# Edits to a minibinder against an Enterobacterales toxin

The target is a toxin from Enterobacterales, or possibly one domain of it.

Target sequence: MTMINTATPMTANARQALAEYQQLLTWLLGHCYGLELNDTPYHDDQAIAQQIEHGITVRETINELVEKFDLVRIERPGFSLMAQDPTLSGGDMLRARSALGLRSPVIRRLT

Starting binder sequence: SEEENAELGQEVAEAAGPGFSDGEKEYAKDRSREILSLVSRGAPMTEAEVQEAIADIRFFVKNFKPSRRVRKALYRALQVLRQILKALQQ

Backbone model:
């Protein structure tokens, strides 16, 4: 039952998906919000694995933190003026993937 | 405001679970207020002071589990302190 789910060895694809999720979280939190993974529950690989298992995207995970803690964007001009819409857009995800050299999200969206 | 900072510090202390002494709660109250004040008025800080403030805020968020209102203030302070640290390290 639950032990089988937690004890199942990760496939190469699953390890790749977890690593990619973690890279995106780290980059976006740092670049857009000035935070580290260690500032969030997602420093724990099990927490990341849980989001992936439930089909929750990196964008959704961060936007939940943004709403929950009223985070602001720090990379835009007029830092204090950007409180109006602090959430990540699809464009933000494309920029992050490009900066990290990752594949298009269309190819990877079903993982 | 300093009144809001004092209220937020008190709320940090009140969030503390049974594993924290009254002295630890009083320290958390006073330290949270101090950090929020330093950040809000843009006080000059050394790199070491900024690093210590960051560590303290992270500790309070993780271990005192304050309310959403208080977490919002503490995370905002983290964002500011991290920007200050980046500037000091350049």
């Amino acid at each position: 039952m639950t032990m089988i789910n937690t004890a199942t060895p990760m496939t190469a694809n699953a390890r790749q998906a977890l690593a990619e999720y973690q890279q995106l979280l780290t980059w976006l939190l740092g670049h857009c919000y000035g935070l580290e993974l260690n500032d969030t529950p997602y420093h724990d690989d099990q927490a990341i694995a849980q989001q992936i298992e439930h089909g929750i995207t990196v964008r959704e995970t961060i936007n939940e933190l943004v709403e929950k803690f009223d985070l602001v964007r720090i990379e835009r001009p007029g830092f204090s003026l950007m409180a109006q819409d602090p959430t990540l857009s699809g464009g933000d995800m494309l920029r992050a993937r490009s900066a990290l050299g990752l594949r298009s999200p269309v190819i990877r969206r079903l993982t | 405001s300093e009144e809001e900072n004092a209220e937020l510090g008190q709320e940090v202390a009140e969030a503390a679970g049974p594993g924290f002494s009254d002295g630890e709660k009083e320290y958390a109250k006073d330290r949270s207020r101090e950090i929020l004040s330093l950040v809000s008025r843009g006080a000059p800080m050394t790199e070491a002071e900024v690093q210590e403030a960051i560590a303290d805020i992270r500790f309070f968020v993780k271990n005192f589990k304050p309310s959403r209102r208080v977490r919002k203030a503490l995370y905002r302070a983290l964002q500011v302190l991290r920007q200050i640290l980046k500037a000091l390290q350049q």

Every structure described here, like every gain, loss or tie, is computed rather than measured.

## Trial 1: R71E

Is the R71E variant predicted to bind better than the starting design, worse, or the same?

Better. In binder helix 4, both Arg71 and its replacement Glu71 rest against the target's Phe69, so the contacts do not explain the gain. One possibility is that a positive charge is unwelcome so near the target's Lys68. R71E is carried forward, and this variant becomes the incumbent, the best design so far.

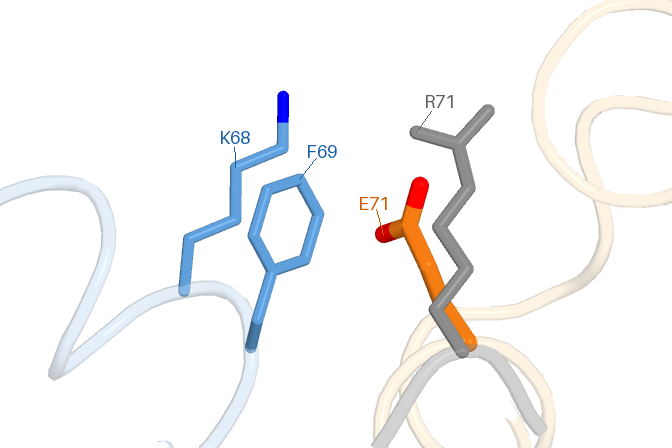
R71E is shown with the old side chain in gray, the new one in orange, and target residues Lys68 and Phe69 in blue. Dashes in these pictures mark polar contacts in a single prediction; the text counts only contacts that most of the models share.

## Trial 2: R76A

A binder at least as good as the incumbent is needed. Is the R76A variant predicted to clear that bar?

Yes, it roughly matches it. Arg76, in binder helix 4, forms a salt bridge with the target's Asp70, hydrogen-bonds to that residue's backbone and touches target Val72. Ala76 makes no lasting contact, but the binder's Lys72 picks up a salt bridge to Asp70, which may compensate. The incumbent keeps Arg76.

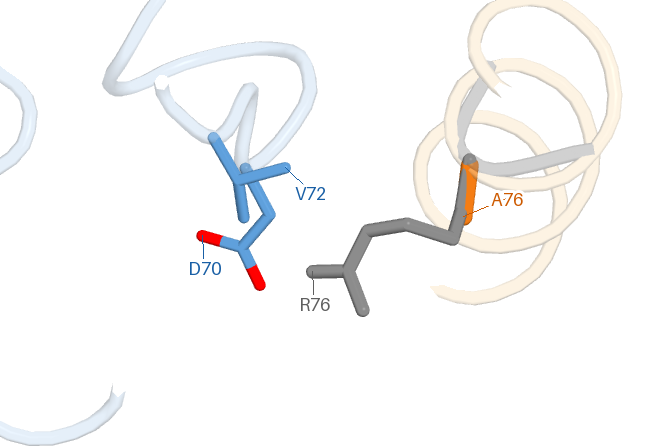
R76A is shown with target residues Asp70 and Val72.

## Trial 3: Y75Q

How is predicted binding affected by Y75Q?

Very negatively. Tyr75, in binder helix 4, lies against the target's Phe69 and Leu71 and hydrogen-bonds to the backbone of target Asp39. With Gln75, the binder cannot be placed reliably on the target. Glutamine can form hydrogen bonds, but probably cannot reproduce tyrosine's reach and flat packing surface. Tyr75 stays.

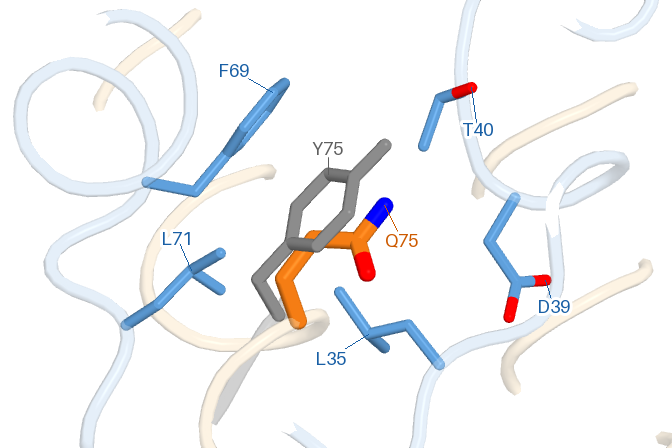
Y75Q is shown with target residues including Asp39, Phe69 and Leu71.

## Trial 4: Q83E

Does Q83E make predicted binding better than the incumbent's, worse, or the same?

Worse. Gln83 in binder helix 4 touches the target's Ile74, and so does Glu83, leaving no visible change in contacts to blame. The side chains have nearly the same shape, so the cost may come from putting a charge beside a hydrophobic residue. The edit is dropped.

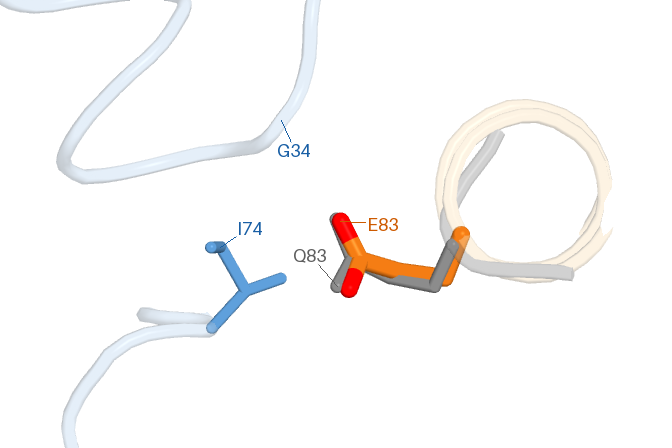
Q83E is shown with target residues Gly34 and Ile74.

## Trial 5: R76K

Is the R76K variant expected to bind at least as well as the incumbent?

Yes, about equally well. The binder's Lys76 preserves the salt bridge to target Asp70, while giving up arginine's backbone hydrogen bond and its contact with target Val72. Together with the alanine result, this suggests that those interactions are dispensable. The incumbent is unchanged.

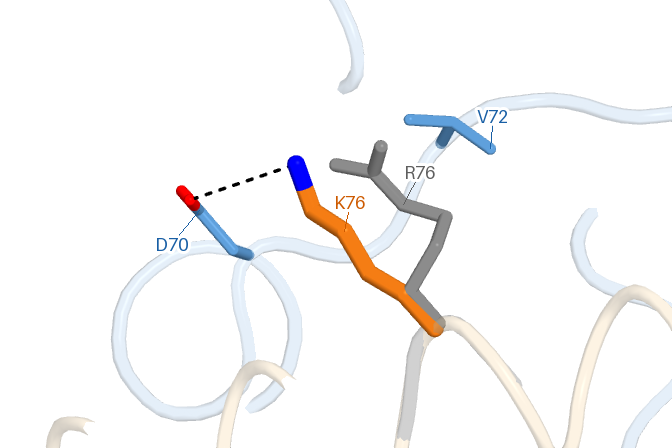
R76K is shown beside target residues Asp70 and Val72.

## Trial 6: L78H

What does L78H do to predicted binding?

It weakens it greatly. Leu78, in binder helix 4, nestles against the target's Leu35 and Asp39, whereas the His78 variant yields no trustworthy model of the complex. A flat, polar ring is probably a poor substitute for leucine in that space. Leu78 is retained.

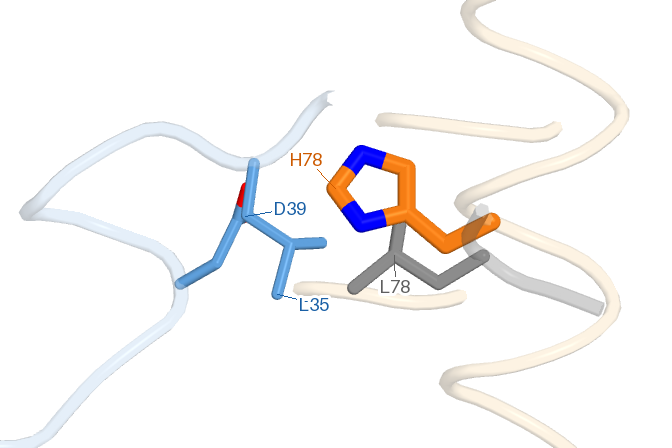
L78H is shown with target residues Leu35 and Asp39.

## Trial 7: Y75V

Is the Y75V variant a better, worse or equal predicted binder compared with the incumbent?

Far worse. No dependable bound arrangement emerges for it. Valine is hydrophobic, but it is probably too short to cover target Phe69 and Leu71 as the binder's Tyr75 does, and it has no hydroxyl to offer the backbone of target Asp39. The edit is set aside.

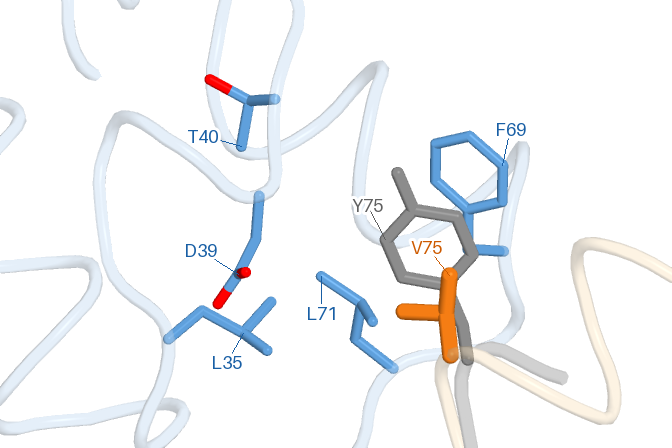
Y75V is shown with target residues including Asp39, Phe69 and Leu71.

## Trial 8: Q79I

Does the Q79I variant meet the incumbent's standard for predicted binding?

No, it falls far short. Gln79, in binder helix 4, hydrogen-bonds to the target backbone at Tyr33 and Val72 while touching target Leu35 and Leu71. With Ile79, the binder's placement becomes uncertain. The hydrophobic neighbors might seem to invite isoleucine, but its side chain cannot form hydrogen bonds and would likely leave those backbone groups without a partner. Gln79 remains.

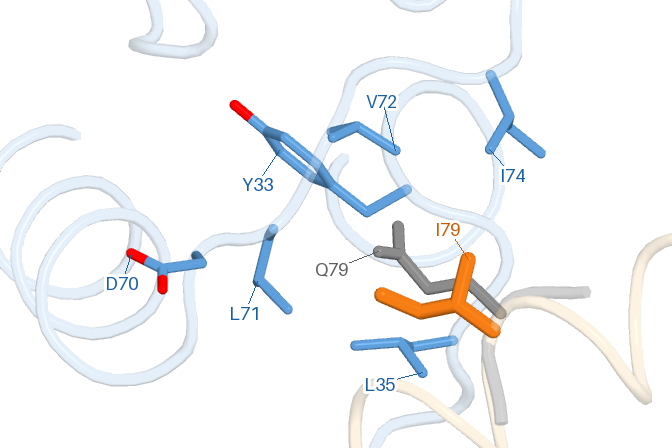
Q79I is shown with target residues including Tyr33, Leu35, Leu71 and Val72.

## Trial 9: K62F

How does predicted binding respond to K62F?

Positively. Lys62, in binder helix 3, has no persistent contact with the target, while Phe62 settles against target Asp39 and Thr40. The ring probably helps by burying surface that the flexible lysine leaves exposed, since even polar residues offer carbon atoms to pack against. K62F joins R71E in the new incumbent.

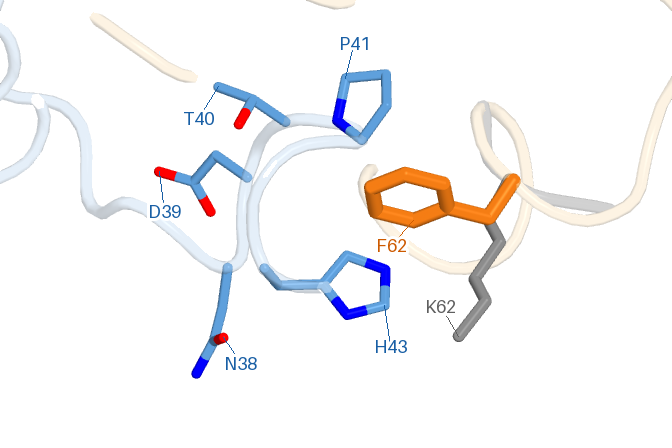
K62F is shown with target residues including Asp39, Thr40 and Pro41.

## Trial 10: Y75W

With Y75W, is modelled binding better than the incumbent's, worse, or the same?

Much worse. The binder's Trp75 still meets target Phe69 and Leu71 and also lies against Leu35 and Asp39, but tyrosine's hydrogen bond to the Asp39 backbone is gone. An aromatic ring alone therefore seems insufficient, though the lost bond and the added bulk cannot be separated as causes. The incumbent keeps Tyr75.

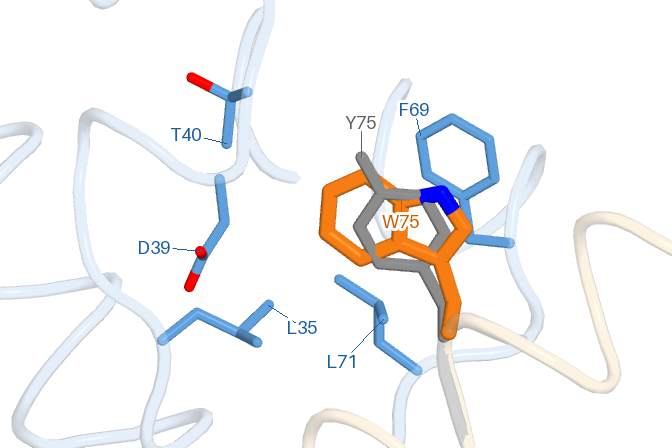
Y75W is shown with target residues including Leu35, Asp39, Phe69 and Leu71.

## Trial 11: R76V

If the incumbent sets the bar for predicted binding, does the R76V variant clear it?

No, it misses by a wide margin. The binder's Arg76 holds target Asp70 through a salt bridge and a backbone hydrogen bond, and Val76 has no stable target contact. Yet alanine gives up the same interactions at no apparent cost in trial 2, albeit without Phe62. The likelier problem is valine itself, whose branching next to the backbone suits a helix less well than alanine, lysine or arginine does. Arg76 stays.

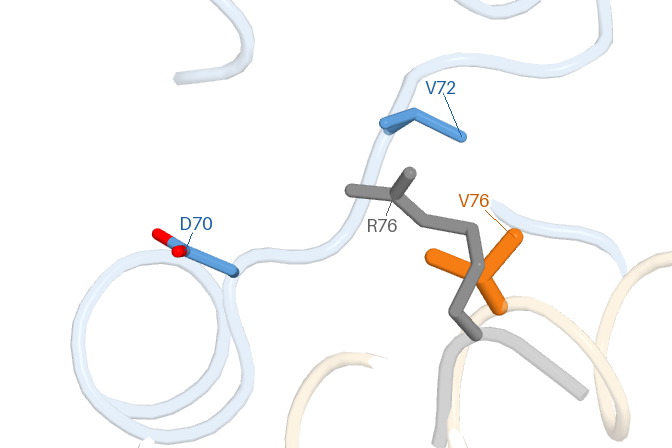
R76V is shown with target residues Asp70 and Val72.

## Trial 12: Y75V alongside Phe62

Now that the binder carries Phe62, how does Y75V affect predicted binding?

Very negatively again. Tyr75 still bonds to the backbone of target Asp39 and touches target Phe69 and Leu71, while the valine variant has no convincing docked position. The added packing from helix 3 apparently cannot make up for losing tyrosine, and the incumbent stands.

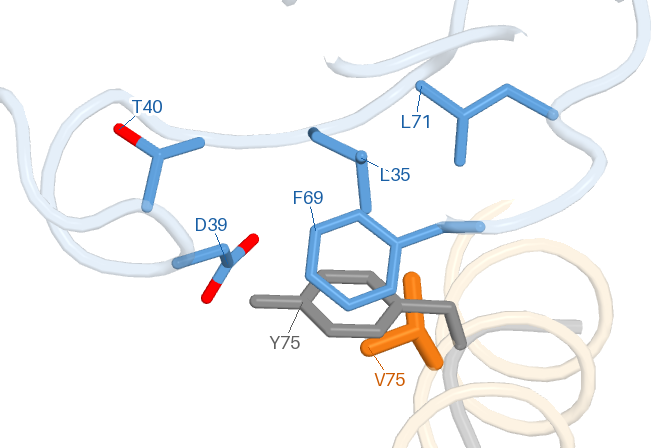
Y75V is shown among target residues Leu35, Asp39, Thr40, Phe69 and Leu71.

## Trial 13: R58L

Is the R58L variant expected to bind better than the incumbent, worse, or the same?

Better. Arg58, in binder helix 3, forms a salt bridge with target Asp39 and both touches target Asn38 and hydrogen-bonds to its backbone. Leu58 simply leans on Asp39. Meanwhile, the binder's Phe62 trades contact with target Asp39 for Pro41, and the binder's Arg82 loses touch with target Leu35.

Exposed polar interactions compete with water and restrain long side chains, so they can be worth less than they look. Leucine may offer cheaper packing or let Phe62 sit more comfortably. R58L is carried forward with K62F and R71E.

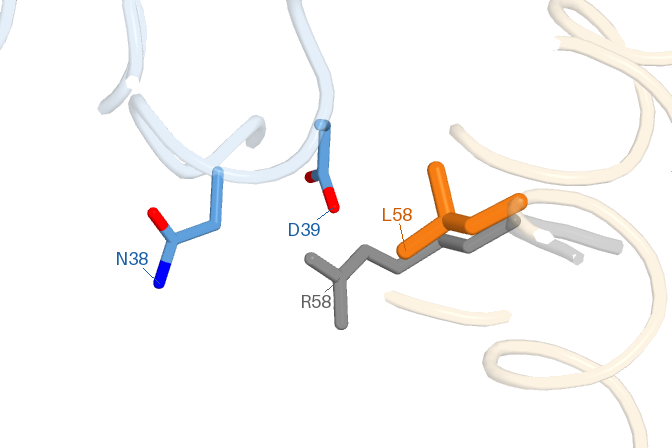
R58L is shown with target residues Asn38 and Asp39.

## Trial 14: L78F

Is the L78F variant at least the incumbent's equal in predicted binding?

No, it is far behind. The binder's Leu78 fits against target Leu35 and Asp39, but with Phe78 no reliable complex is predicted. Phenylalanine is hydrophobic and still fares badly, as histidine does, which suggests that this site is selective about size and shape. Leu78 stays.

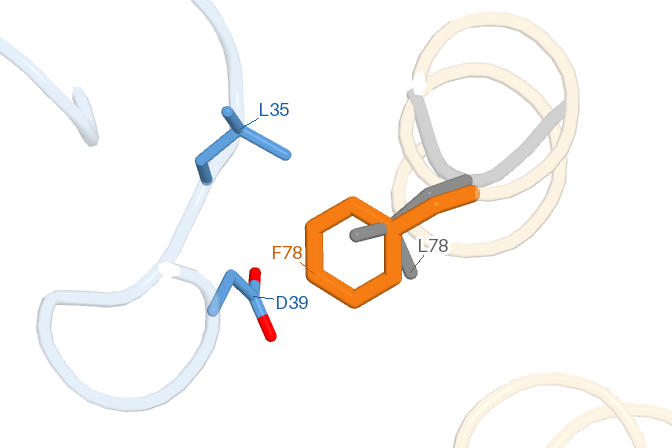
The L78F variant is laid onto the earlier design's pose, with target residues Leu35 and Asp39.

## Trial 15: E71R

What is the effect of E71R on computed binding?

It is negative. The restored Arg71 touches target Phe69 just as Glu71 does. Elsewhere, the binder's Lys72 loses contact with target Lys68, while its Phe62 and Tyr75 gain contact with target Asp39 and Leu35, respectively. The result agrees with trial 1 and would fit repulsion between arginine and Lys68. The incumbent keeps Glu71.

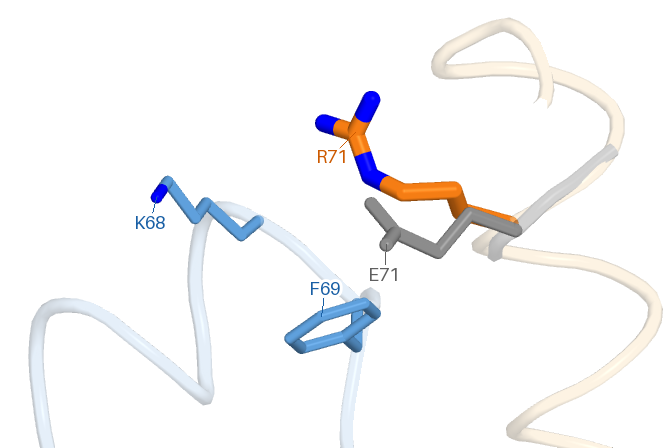
E71R is shown with target residues Lys68 and Phe69.

## Trial 16: E71P

Does E71P leave predicted binding better, worse, or the same?

About the same. The binder's Pro71 maintains the contact with target Phe69, and its Tyr75 adds one with target Leu35. Proline often disrupts helices but seems tolerated here. Because an uncharged residue matches glutamate, the benefit at this position probably comes more from removing arginine than from adding a negative charge. Glu71 is retained.

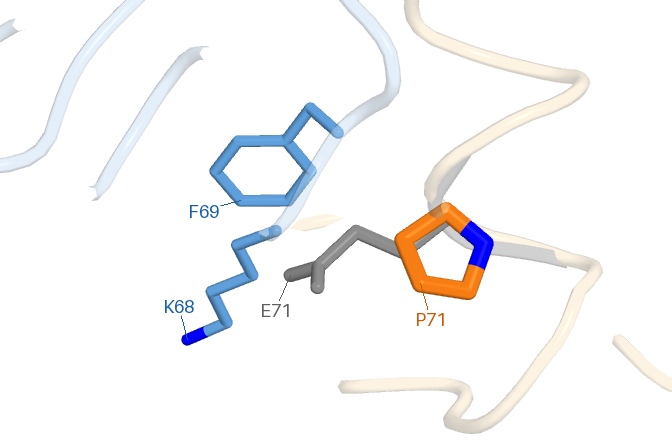
E71P is shown with target residues Lys68 and Phe69.

## R58L, K62F and R71E together

The best design of the series carries R58L, K62F and R71E. It is predicted to bind far better than the starting design, and its interface is modelled with confidence.

Final binder sequence: SEEENAELGQEVAEAAGPGFSDGEKEYAKDRSREILSLVSRGAPMTEAEVQEAIADILFFVFNFKPSRRVEKALYRALQVLRQILKALQQ

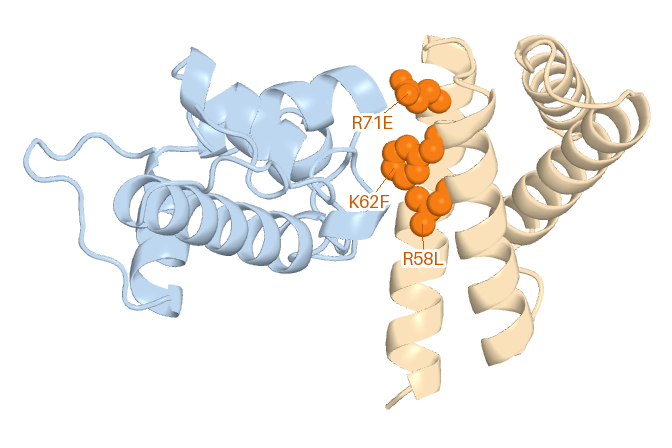
The whole final complex is shown with the target in pale blue, the binder in pale orange, and the side chains that differ from the start as orange spheres.

The predictions favor an interface built on Tyr75, Leu78 and Gln79 of binder helix 4. Tyrosine supplies a ring against target Phe69 and Leu71 and a hydrogen bond to the Asp39 backbone. Leucine supplies a compact aliphatic fit against target Leu35 and Asp39, and glutamine bonds to the target backbone at Tyr33 and Val72. Every replacement tried at these positions is heavily penalized, whether smaller, bulkier or different in polarity.

Around this core, the predictions favor hydrophobic side chains on binder helix 3, with Leu58 against target Asp39 and Phe62 against target Thr40 and Pro41. They accept glutamate or proline at binder position 71, and arginine, lysine or alanine at 76. They argue against arginine at 71, valine at 76, and glutamate at 83, where neutral glutamine is the preferred neighbor for the target's Ile74.